# Shaping an antibody against a bacterial glycogen-binding domain

A phenylalanine on a loop was the most distinctive residue of this site, its large ring followed by two glycines with no side chains to shield their backbone. It belonged to the target, a bacterial AMP-activated protein kinase glycogen-binding domain-containing protein. The binder was an antibody Fv.

Target sequence: MAETPQKPKKVRFEYPVPAGEVLLVGDFTQWESVVIKLKRGRKTAWQVDVSLSPGRYEYRFIVDGTWTDDPACDSRSPNEFGGVNCVRVVT

Starting heavy and light chains: VH: EVKLVESGGGLVKPGGSLKLSCAASGFNFSIYQMSWVRQTPEKRLEWVATINGNGSTIYSLDSVKGRFTFFRDNARNTLYLQMSSLRSEDTAMYFCSRDNQEFYLEYWGQGTLVTVSS VL: DVLMTQTPLSLPVGLGDQASISCRSSQSLLDSDGNTNLEWYLQKPGQSPKLLIYKVSNRASGVPDRFSGSGSGTDFTLKISRVEAEDLGVYYCFQGTYYPRTFGGGTKLEIK

A model of the two together, with the target as the first chain:
Amino acid sequence: MAETPQKPKKVRFEYPVPAGEVLLVGDFTQWESVVIKLKRGRKTAWQVDVSLSPGRYEYRFIVDGTWTDDPACDSRSPNEFGGVNCVRVVT
Amino acid sequence: EVKLVESGGGLVKPGGSLKLSCAASGFNFSIYQMSWVRQTPEKRLEWVATINGNGSTIYSLDSVKGRFTFFRDNARNTLYLQMSSLRSEDTAMYFCSRDNQEFYLEYWGQGTLVTVSS
Amino acid sequence: DVLMTQTPLSLPVGLGDQASISCRSSQSLLDSDGNTNLEWYLQKPGQSPKLLIYKVSNRASGVPDRFSGSGSGTDFTLKISRVEAEDLGVYYCFQGTYYPRTFGGGTKLEIK
């Protein structure tokens, strides 16, 4: 039998700092091939839900046109540019 | 492959105007900060301006403020520099460059020459 | 403005020699996040500048390991352990910590 694919889960990404525009990029968007726009919720919180299968994902935000770390991310991994990517583990 | 091609340079008299363009391809232009750098005839390099990915924030040399206007058209993947009130000290090869995610000048175009002379 | 001073202005070397180029900034390049945005660029004749080193000591993609950067605060050094003909050109240090971002005056590496 082929391995059973694990079902995608709804994963929330949030950016709680005031901004004009917040984009999400990561390995699940092929980094720059697709960008995901966060929506401004109430009280200036930016958020988006992304459907992701269980796994390990690296990502960053682009805040007002500037690549930015997620201040609330659980862990970080070095990137090829001398900075870090945020890591989200989906279980 | 990342490619940047500048154009619009030429010979102008002091007080004149030019519009430089930088055509970008091979990457998602709209999410990258871009810079203009110029090189004088004496081979000194001088950073001129940086514009963020959505065009909302521009930093530039004080000496060009009020004379140079920086903007981008993300739908056409093109960076622009509108120069006016040109002076002889503005004579230079003008490069556009893509800043990377950590803000160093990773890719450069070939440059376009601006000569300001009587 | 942050002044970047490179020495020497001209560096004649023999092929296979070690070369060392100094860059000094008029103020510390360490920012509040702990980053030091000091870079080195090489411009060969007739070409655009190309990135060699970023964040003091990290080699850009495709840059040979004979290039190394070091330093902190206000004093930075680029070393080439065995100069090859393809290394000739003008080297520029650059700080991106403060606006206006500024280049050093350049160091021309040439054959004696």

Every structure and binding effect described here was computed, and none was measured. Each step mutated the current lead, initially the starting design, and was compared with it. Numbering runs sequentially along each chain, and antibody residues are marked heavy-chain or light-chain.

## 1. Heavy-chain N100V and Q101F

Heavy-chain N100V and Q101F, in CDR-H3, scored below the starting design. Both original residues had rested against the target's Phe81, and the glutamine also met its Trp67. Hydrophobic replacements might seem suited to those rings, but no reliable complex emerged to show what changed.

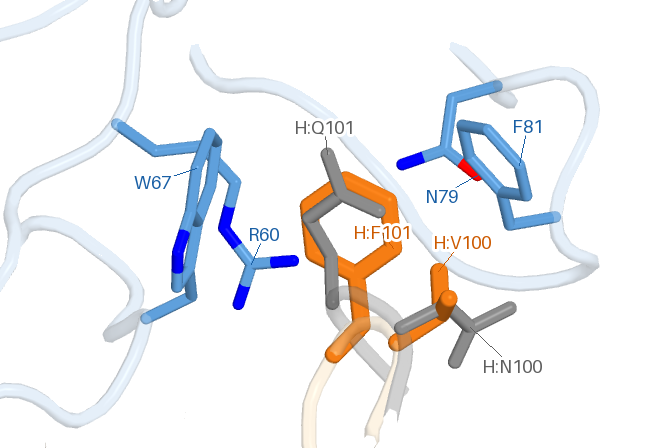
Heavy-chain Q101F and N100V near target Trp67 and Phe81, with old side chains gray, new ones orange and target residues blue. Only one of the repeated predictions is pictured each time, with dashes for its possible hydrogen bonds; the text counts only contacts that most of the models share.

## 2. Heavy-chain F103D

Heavy-chain F103D also scored below the current lead. This CDR-H3 phenylalanine had lain against the target's Thr66, and the mutant could not be placed with confidence. A short, charged aspartate was probably a poor substitute for the ring's broad surface.

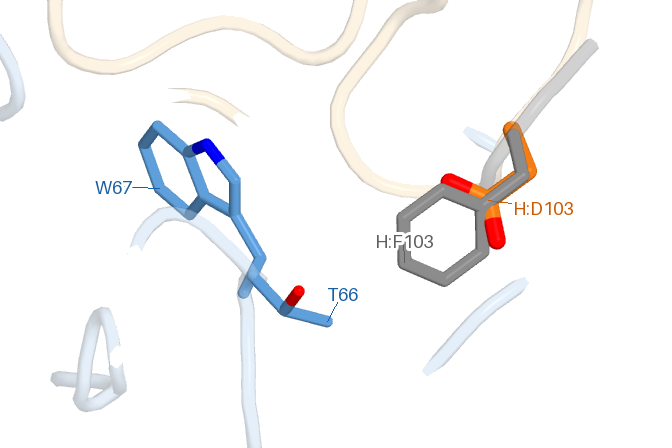
Heavy-chain F103D beside target Thr66 and Trp67.

## 3. Heavy-chain N100S and Q101E, light-chain N37L

With heavy-chain N100S and Q101E plus light-chain N37L, the design scored below the current lead. The heavy-chain pair had contacted the target's aromatic rings, while light-chain Asn37 in CDR-L1 had no lasting contact. The new binding geometry was uncertain, and no single mutation could be blamed.

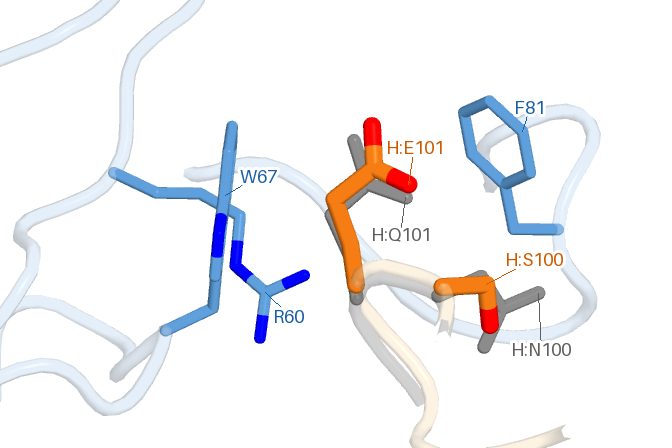
Heavy-chain Q101E and N100S with target Arg60, Trp67 and Phe81.

## 4. Heavy-chain E102L and Y104T

Heavy-chain E102L and Y104T, both in CDR-H3, scored about level with the current lead and were not kept. Leucine gave up a salt bridge to the target's Arg60 but still met its Phe81, a contact the threonine lost. Heavy-chain Asn28 also dropped a hydrogen bond to target Glu32. A new one from heavy-chain Gln101 to Arg60 may have compensated.

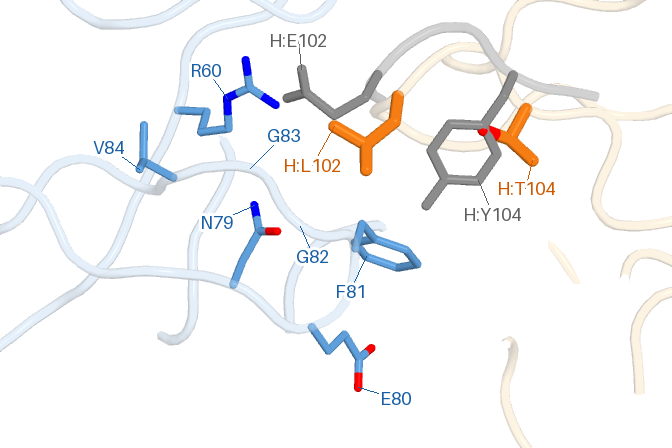
Heavy-chain E102L and Y104T near target Arg60, Phe81 and Gly82.

## 5. Heavy-chain N54H

The heavy-chain N54H mutant scored below the current lead. The CDR-H2 asparagine had only brushed the target's Glu21, Asp64 and Gly65. Histidine may have been too bulky there, though the modelled complex was too uncertain to tell.

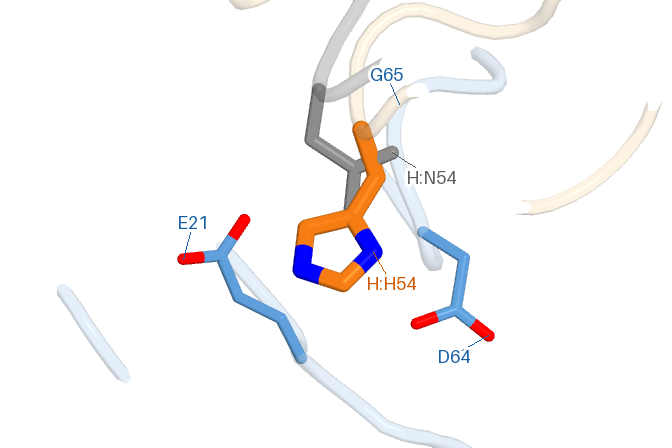
Heavy-chain N54H beside target Glu21, Asp64 and Gly65.

## 6. Heavy-chain Y32W

Heavy-chain Y32W, in CDR-H1, scored above the starting design and became the current lead. Tryptophan preserved tyrosine's packing against the target's Glu32 and Trp67 and added a hydrogen bond to Glu32. Heavy-chain Glu102 gained another to target Asn79. A broad ring carrying an NH donor plausibly suited this part aromatic, part acidic patch.

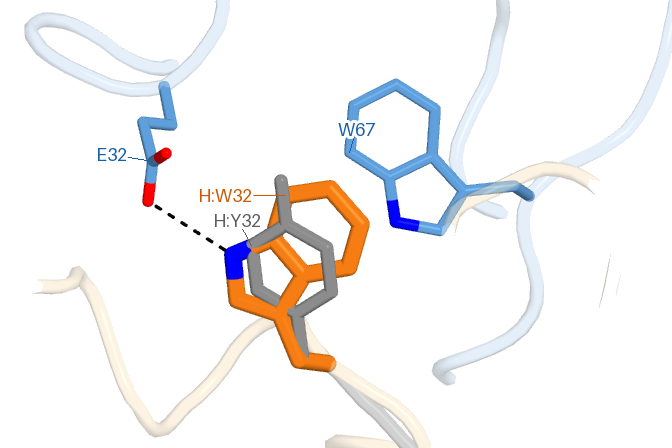
Heavy-chain Y32W with target Glu32 and Trp67.

## 7. Light-chain Y54I and K55S

Together, light-chain Y54I and K55S scored far below the current lead. The framework tyrosine had hydrogen-bonded to the backbone of target Glu80, and the CDR-L2 lysine to that of Gly82, both also packing against the loop. No dependable arrangement was found for the mutant, whose shorter side chains may have loosened that hold.

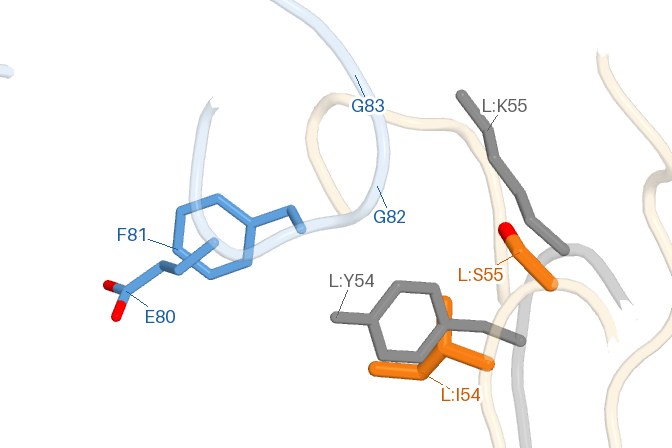
Light-chain Y54I and K55S along the target loop from Glu80 to Gly83.

## 8. Heavy-chain N28G, light-chain Y54N

Pairing heavy-chain N28G with light-chain Y54N gave a design that scored below the current lead. The CDR-H1 glycine retained only a backbone hydrogen bond to target Glu32. Light-chain Asn54 lost the bond to target Glu80 and merely grazed Phe81 and Gly82. Contacts thinned in both chains, so either mutation could have been responsible.

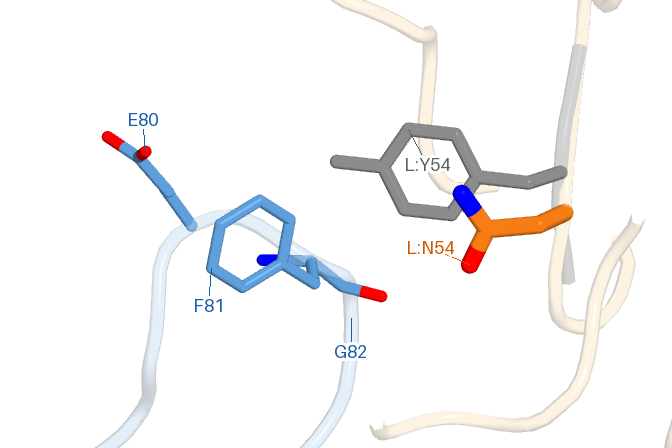
Light-chain Y54N near target Glu80, Phe81 and Gly82.

## 9. Heavy-chain S56G and E102Q

Heavy-chain S56G and E102Q scored below the current lead. Glycine removed a faint CDR-H2 contact with target Asp64. Glutamine stayed against the target's Phe81 and Gly83 but lost the Arg60 salt bridge and Asn79 hydrogen bond. Heavy-chain Gln101 picked up hydrogen bonds to both partners, apparently without offsetting the combined change.

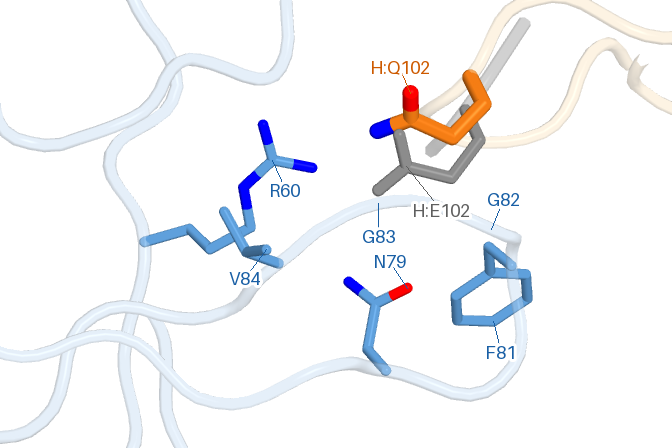
Heavy-chain E102Q among target Arg60, Asn79, Phe81 and Gly83.

## 10. Heavy-chain Y104L, light-chain Y54S and N58Y

The combination of heavy-chain Y104L with light-chain Y54S and N58Y scored above the current lead and replaced it. Leucine still touched target Phe81 but could not keep tyrosine's hydrogen bond to its backbone. Light-chain Ser54 now bonded to that backbone instead of Glu80's. In CDR-L2, light-chain Tyr58 covered Phe81 and Gly82, where asparagine had made no stable contact. The three seem to have traded roles, with the new ring taking over packing from the old light-chain tyrosine.

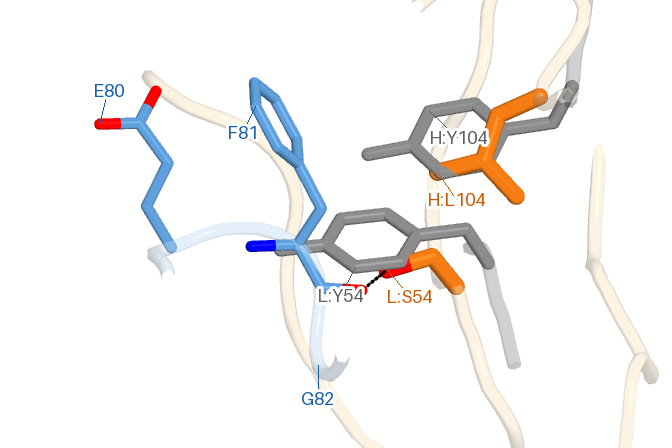
Light-chain Y54S and heavy-chain Y104L around target Glu80, Phe81 and Gly82.

## 11. Heavy-chain W32Y and N100G, light-chain Y58N

Two reversions, heavy-chain W32Y and light-chain Y58N, came with heavy-chain N100G and scored far below the current lead. Heavy-chain Tyr32 kept the tryptophan's contacts, and the glycine lost a slight touch on target Phe81. Light-chain Asn58 bonded to the backbone of target Glu80 but no longer covered Phe81. Having no ring at either light-chain 54 or 58 may have contributed.

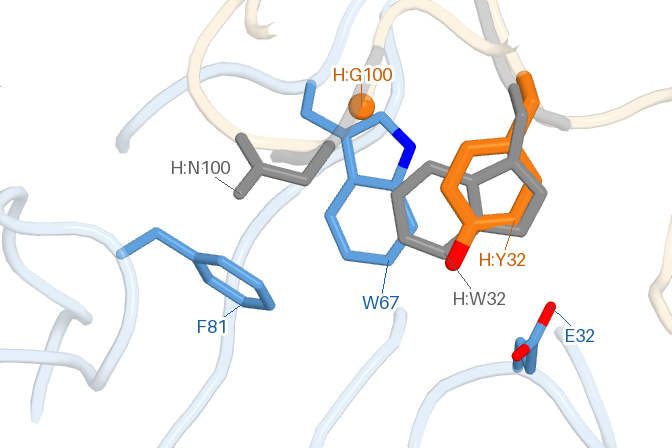
Heavy-chain W32Y and N100G with target Glu32, Trp67 and Phe81.

## 12. Heavy-chain N52D, light-chain S54D

Heavy-chain N52D with light-chain S54D scored far below the current lead. The original residues had hydrogen-bonded to the target backbone at Asp64 and Phe81, respectively. The mutant's placement was unresolved, but chemistry suggests a reason: aspartate cannot donate to a backbone carbonyl, and Asp64 could repel it.

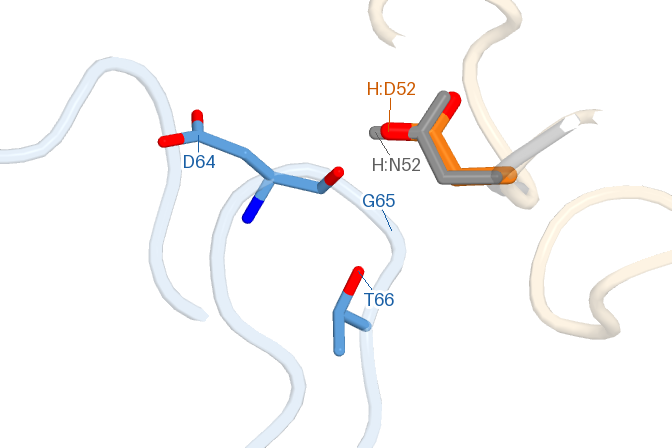
Heavy-chain N52D beside target Asp64, Gly65 and Thr66.

## 13. Heavy-chain N28K, light-chain N35L

Heavy-chain N28K and light-chain N35L scored above the current lead, and both were kept. Lysine surrendered asparagine's hydrogen bonds to target Glu32, as did heavy-chain Trp32 its own, while the CDR-L1 leucine only skimmed target Gly82 and Gly83. Heavy-chain Asn54 gained a hydrogen bond to target Asp64. These contacts did not clearly explain the gain, although positive charge near Glu32 may have helped.

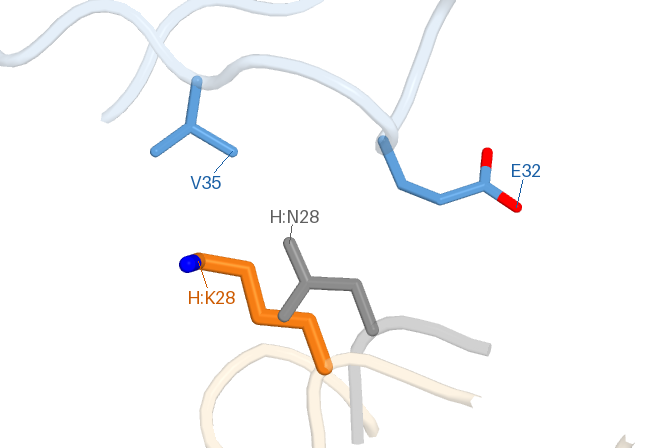
Heavy-chain N28K near target Glu32 and Val35.

## 14. Light-chain S54W

On its own, light-chain S54W scored far below the current lead. Serine had bonded to the backbone of target Phe81, whereas tryptophan yielded no trustworthy complex. Tyrosine had once fitted here, but light-chain Tyr58 may since have taken the space a large ring needed.

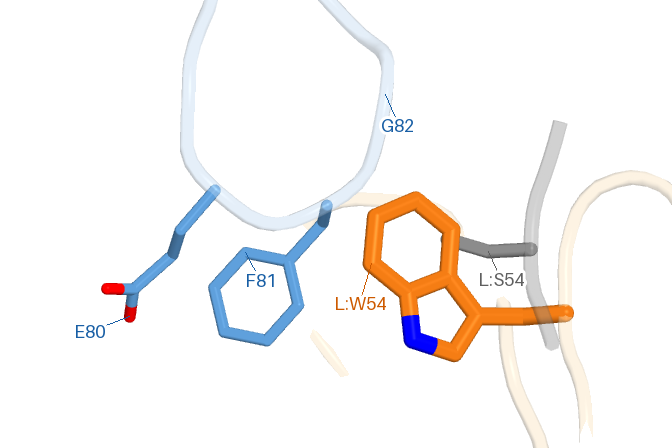
Light-chain S54W with target Glu80, Phe81 and Gly82.

## 15. Light-chain S54T

Light-chain S54T scored below the current lead. Threonine kept the backbone hydrogen bond to target Phe81, yet heavy-chain Leu104 and light-chain Tyr58 both lost their packing against that residue. One extra methyl group was apparently enough to disturb the neighbours.

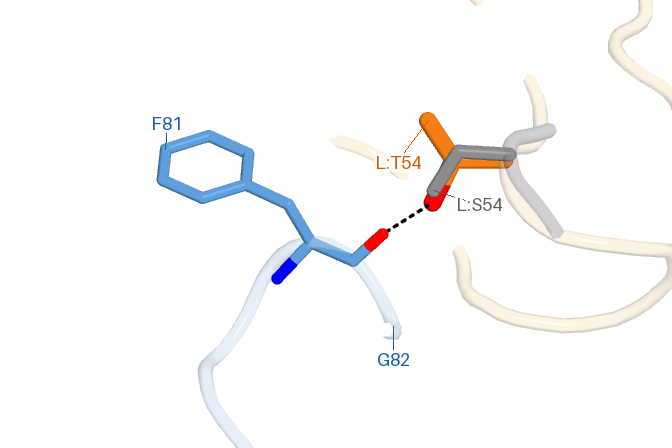
Light-chain S54T beside target Phe81 and Gly82.

## 16. Heavy-chain S30R, light-chain Y98F

A design carrying heavy-chain S30R and light-chain Y98F scored above the current lead and took its place. The CDR-H1 serine had scarcely reached target Gly65, whereas the long, positive arginine formed a salt bridge with target Glu21. Heavy-chain Lys28 also gained a hydrogen bond to the backbone of target Ser33. Light-chain 98, in CDR-L3, had no consistent contact before or after, making arginine the likelier cause, though it was never tested alone.

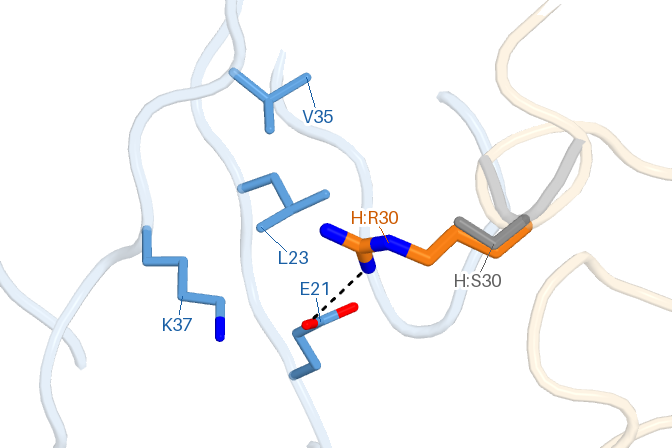
Heavy-chain S30R near target Glu21, Leu23, Val35 and Lys37.

## 17. Heavy-chain D99E

Heavy-chain D99E scored above the current lead and was carried forward. Neither acid at this CDR-H3 position made a steady contact with the target. However, heavy-chain Gln33 began packing against and hydrogen-bonding to target Thr66, while light-chain Lys55 lost contact with target Gly83. The longer side chain probably acted indirectly, by adjusting the antibody's loops.

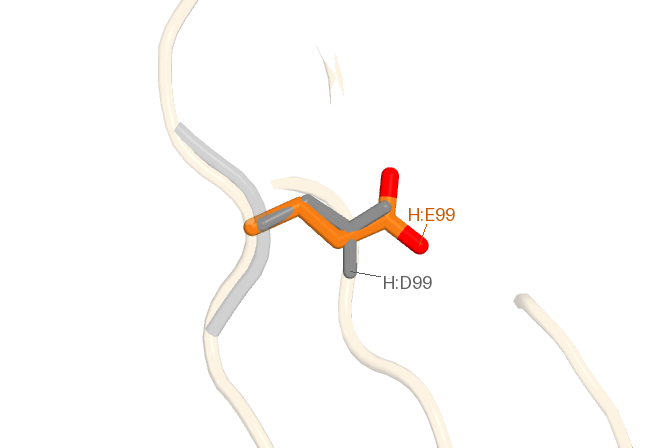
Heavy-chain D99E, with no target residue close enough to be drawn.

## 18. Heavy-chain I31M, S56G and E106S

The heavy-chain trio I31M, S56G and E106S scored far below the current lead. In CDR-H1, methionine kept isoleucine's contacts with target Ile62 and Trp67 and added Glu32. The glycine and serine lost marginal contacts with target Asp64 and Phe81, respectively. Indirect losses may have mattered more: heavy-chain Gln33 left target Thr66, and heavy-chain Lys28 lost its hydrogen bond to target Ser33.

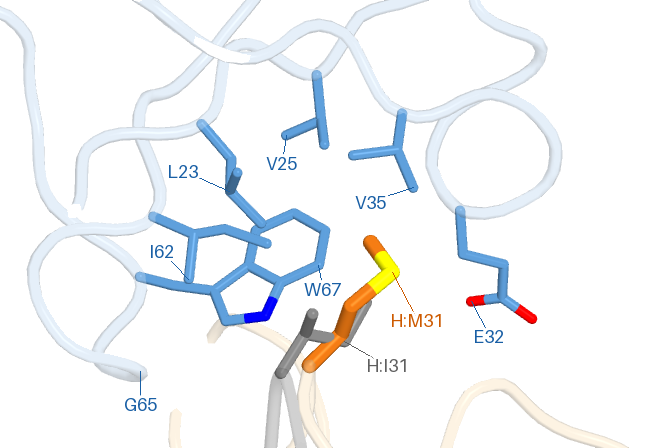
Heavy-chain I31M among target Glu32, Val35, Ile62 and Trp67.

## The final design

The best design came from step 17 and scored far above the start, with a confidently predicted interface. It carried heavy-chain N28K, S30R, Y32W, D99E and Y104L, and light-chain N35L, Y54S, N58Y and Y98F.

Final sequences: VH: EVKLVESGGGLVKPGGSLKLSCAASGFKFRIWQMSWVRQTPEKRLEWVATINGNGSTIYSLDSVKGRFTFFRDNARNTLYLQMSSLRSEDTAMYFCSRENQEFLLEYWGQGTLVTVSS VL: DVLMTQTPLSLPVGLGDQASISCRSSQSLLDSDGLTNLEWYLQKPGQSPKLLISKVSYRASGVPDRFSGSGSGTDFTLKISRVEAEDLGVYYCFQGTFYPRTFGGGTKLEIK

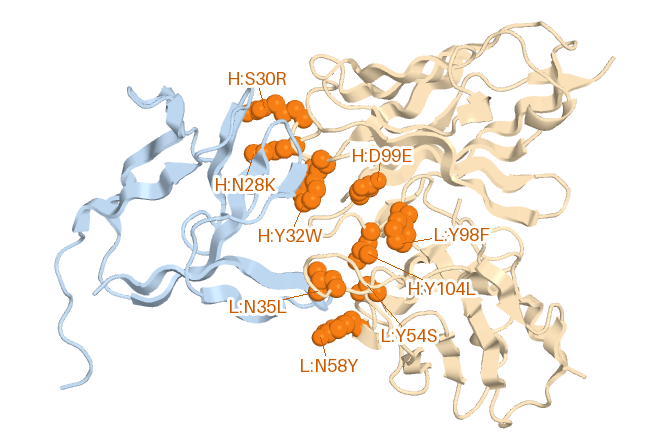
The final complex, with the target pale blue, the antibody pale orange and side chains that differ from the start as orange spheres.

## What this target wants from a binder

The predictions favored enclosing the target's Phe81 from both chains. Heavy-chain Gln101, Glu102 and Leu104 packed against it, as did the ring of light-chain Tyr58, while the small light-chain Ser54 bonded to its backbone. Heavy-chain Glu102 also paired with target Arg60, although one variant held level without that salt bridge.

Elsewhere, they favored tryptophan at heavy-chain 32 against target Trp67, phenylalanine at heavy-chain 103 against target Thr66, and neutral asparagines at heavy-chain 52 and 54 beside target Asp64. Long, positive side chains at heavy-chain 28 and 30 appeared to suit the area around target Glu32 and Glu21, though each arrived with another mutation. Glutamate at heavy-chain 99 helped without a direct contact.

The predictions argued against aspartate at heavy-chain 103, histidine at heavy-chain 54, and enlarging light-chain Ser54 once Tyr58 was beside it. Combinations that replaced heavy-chain Asn100 and Gln101, or swapped backbone-binding side chains for aspartate, were also disfavored.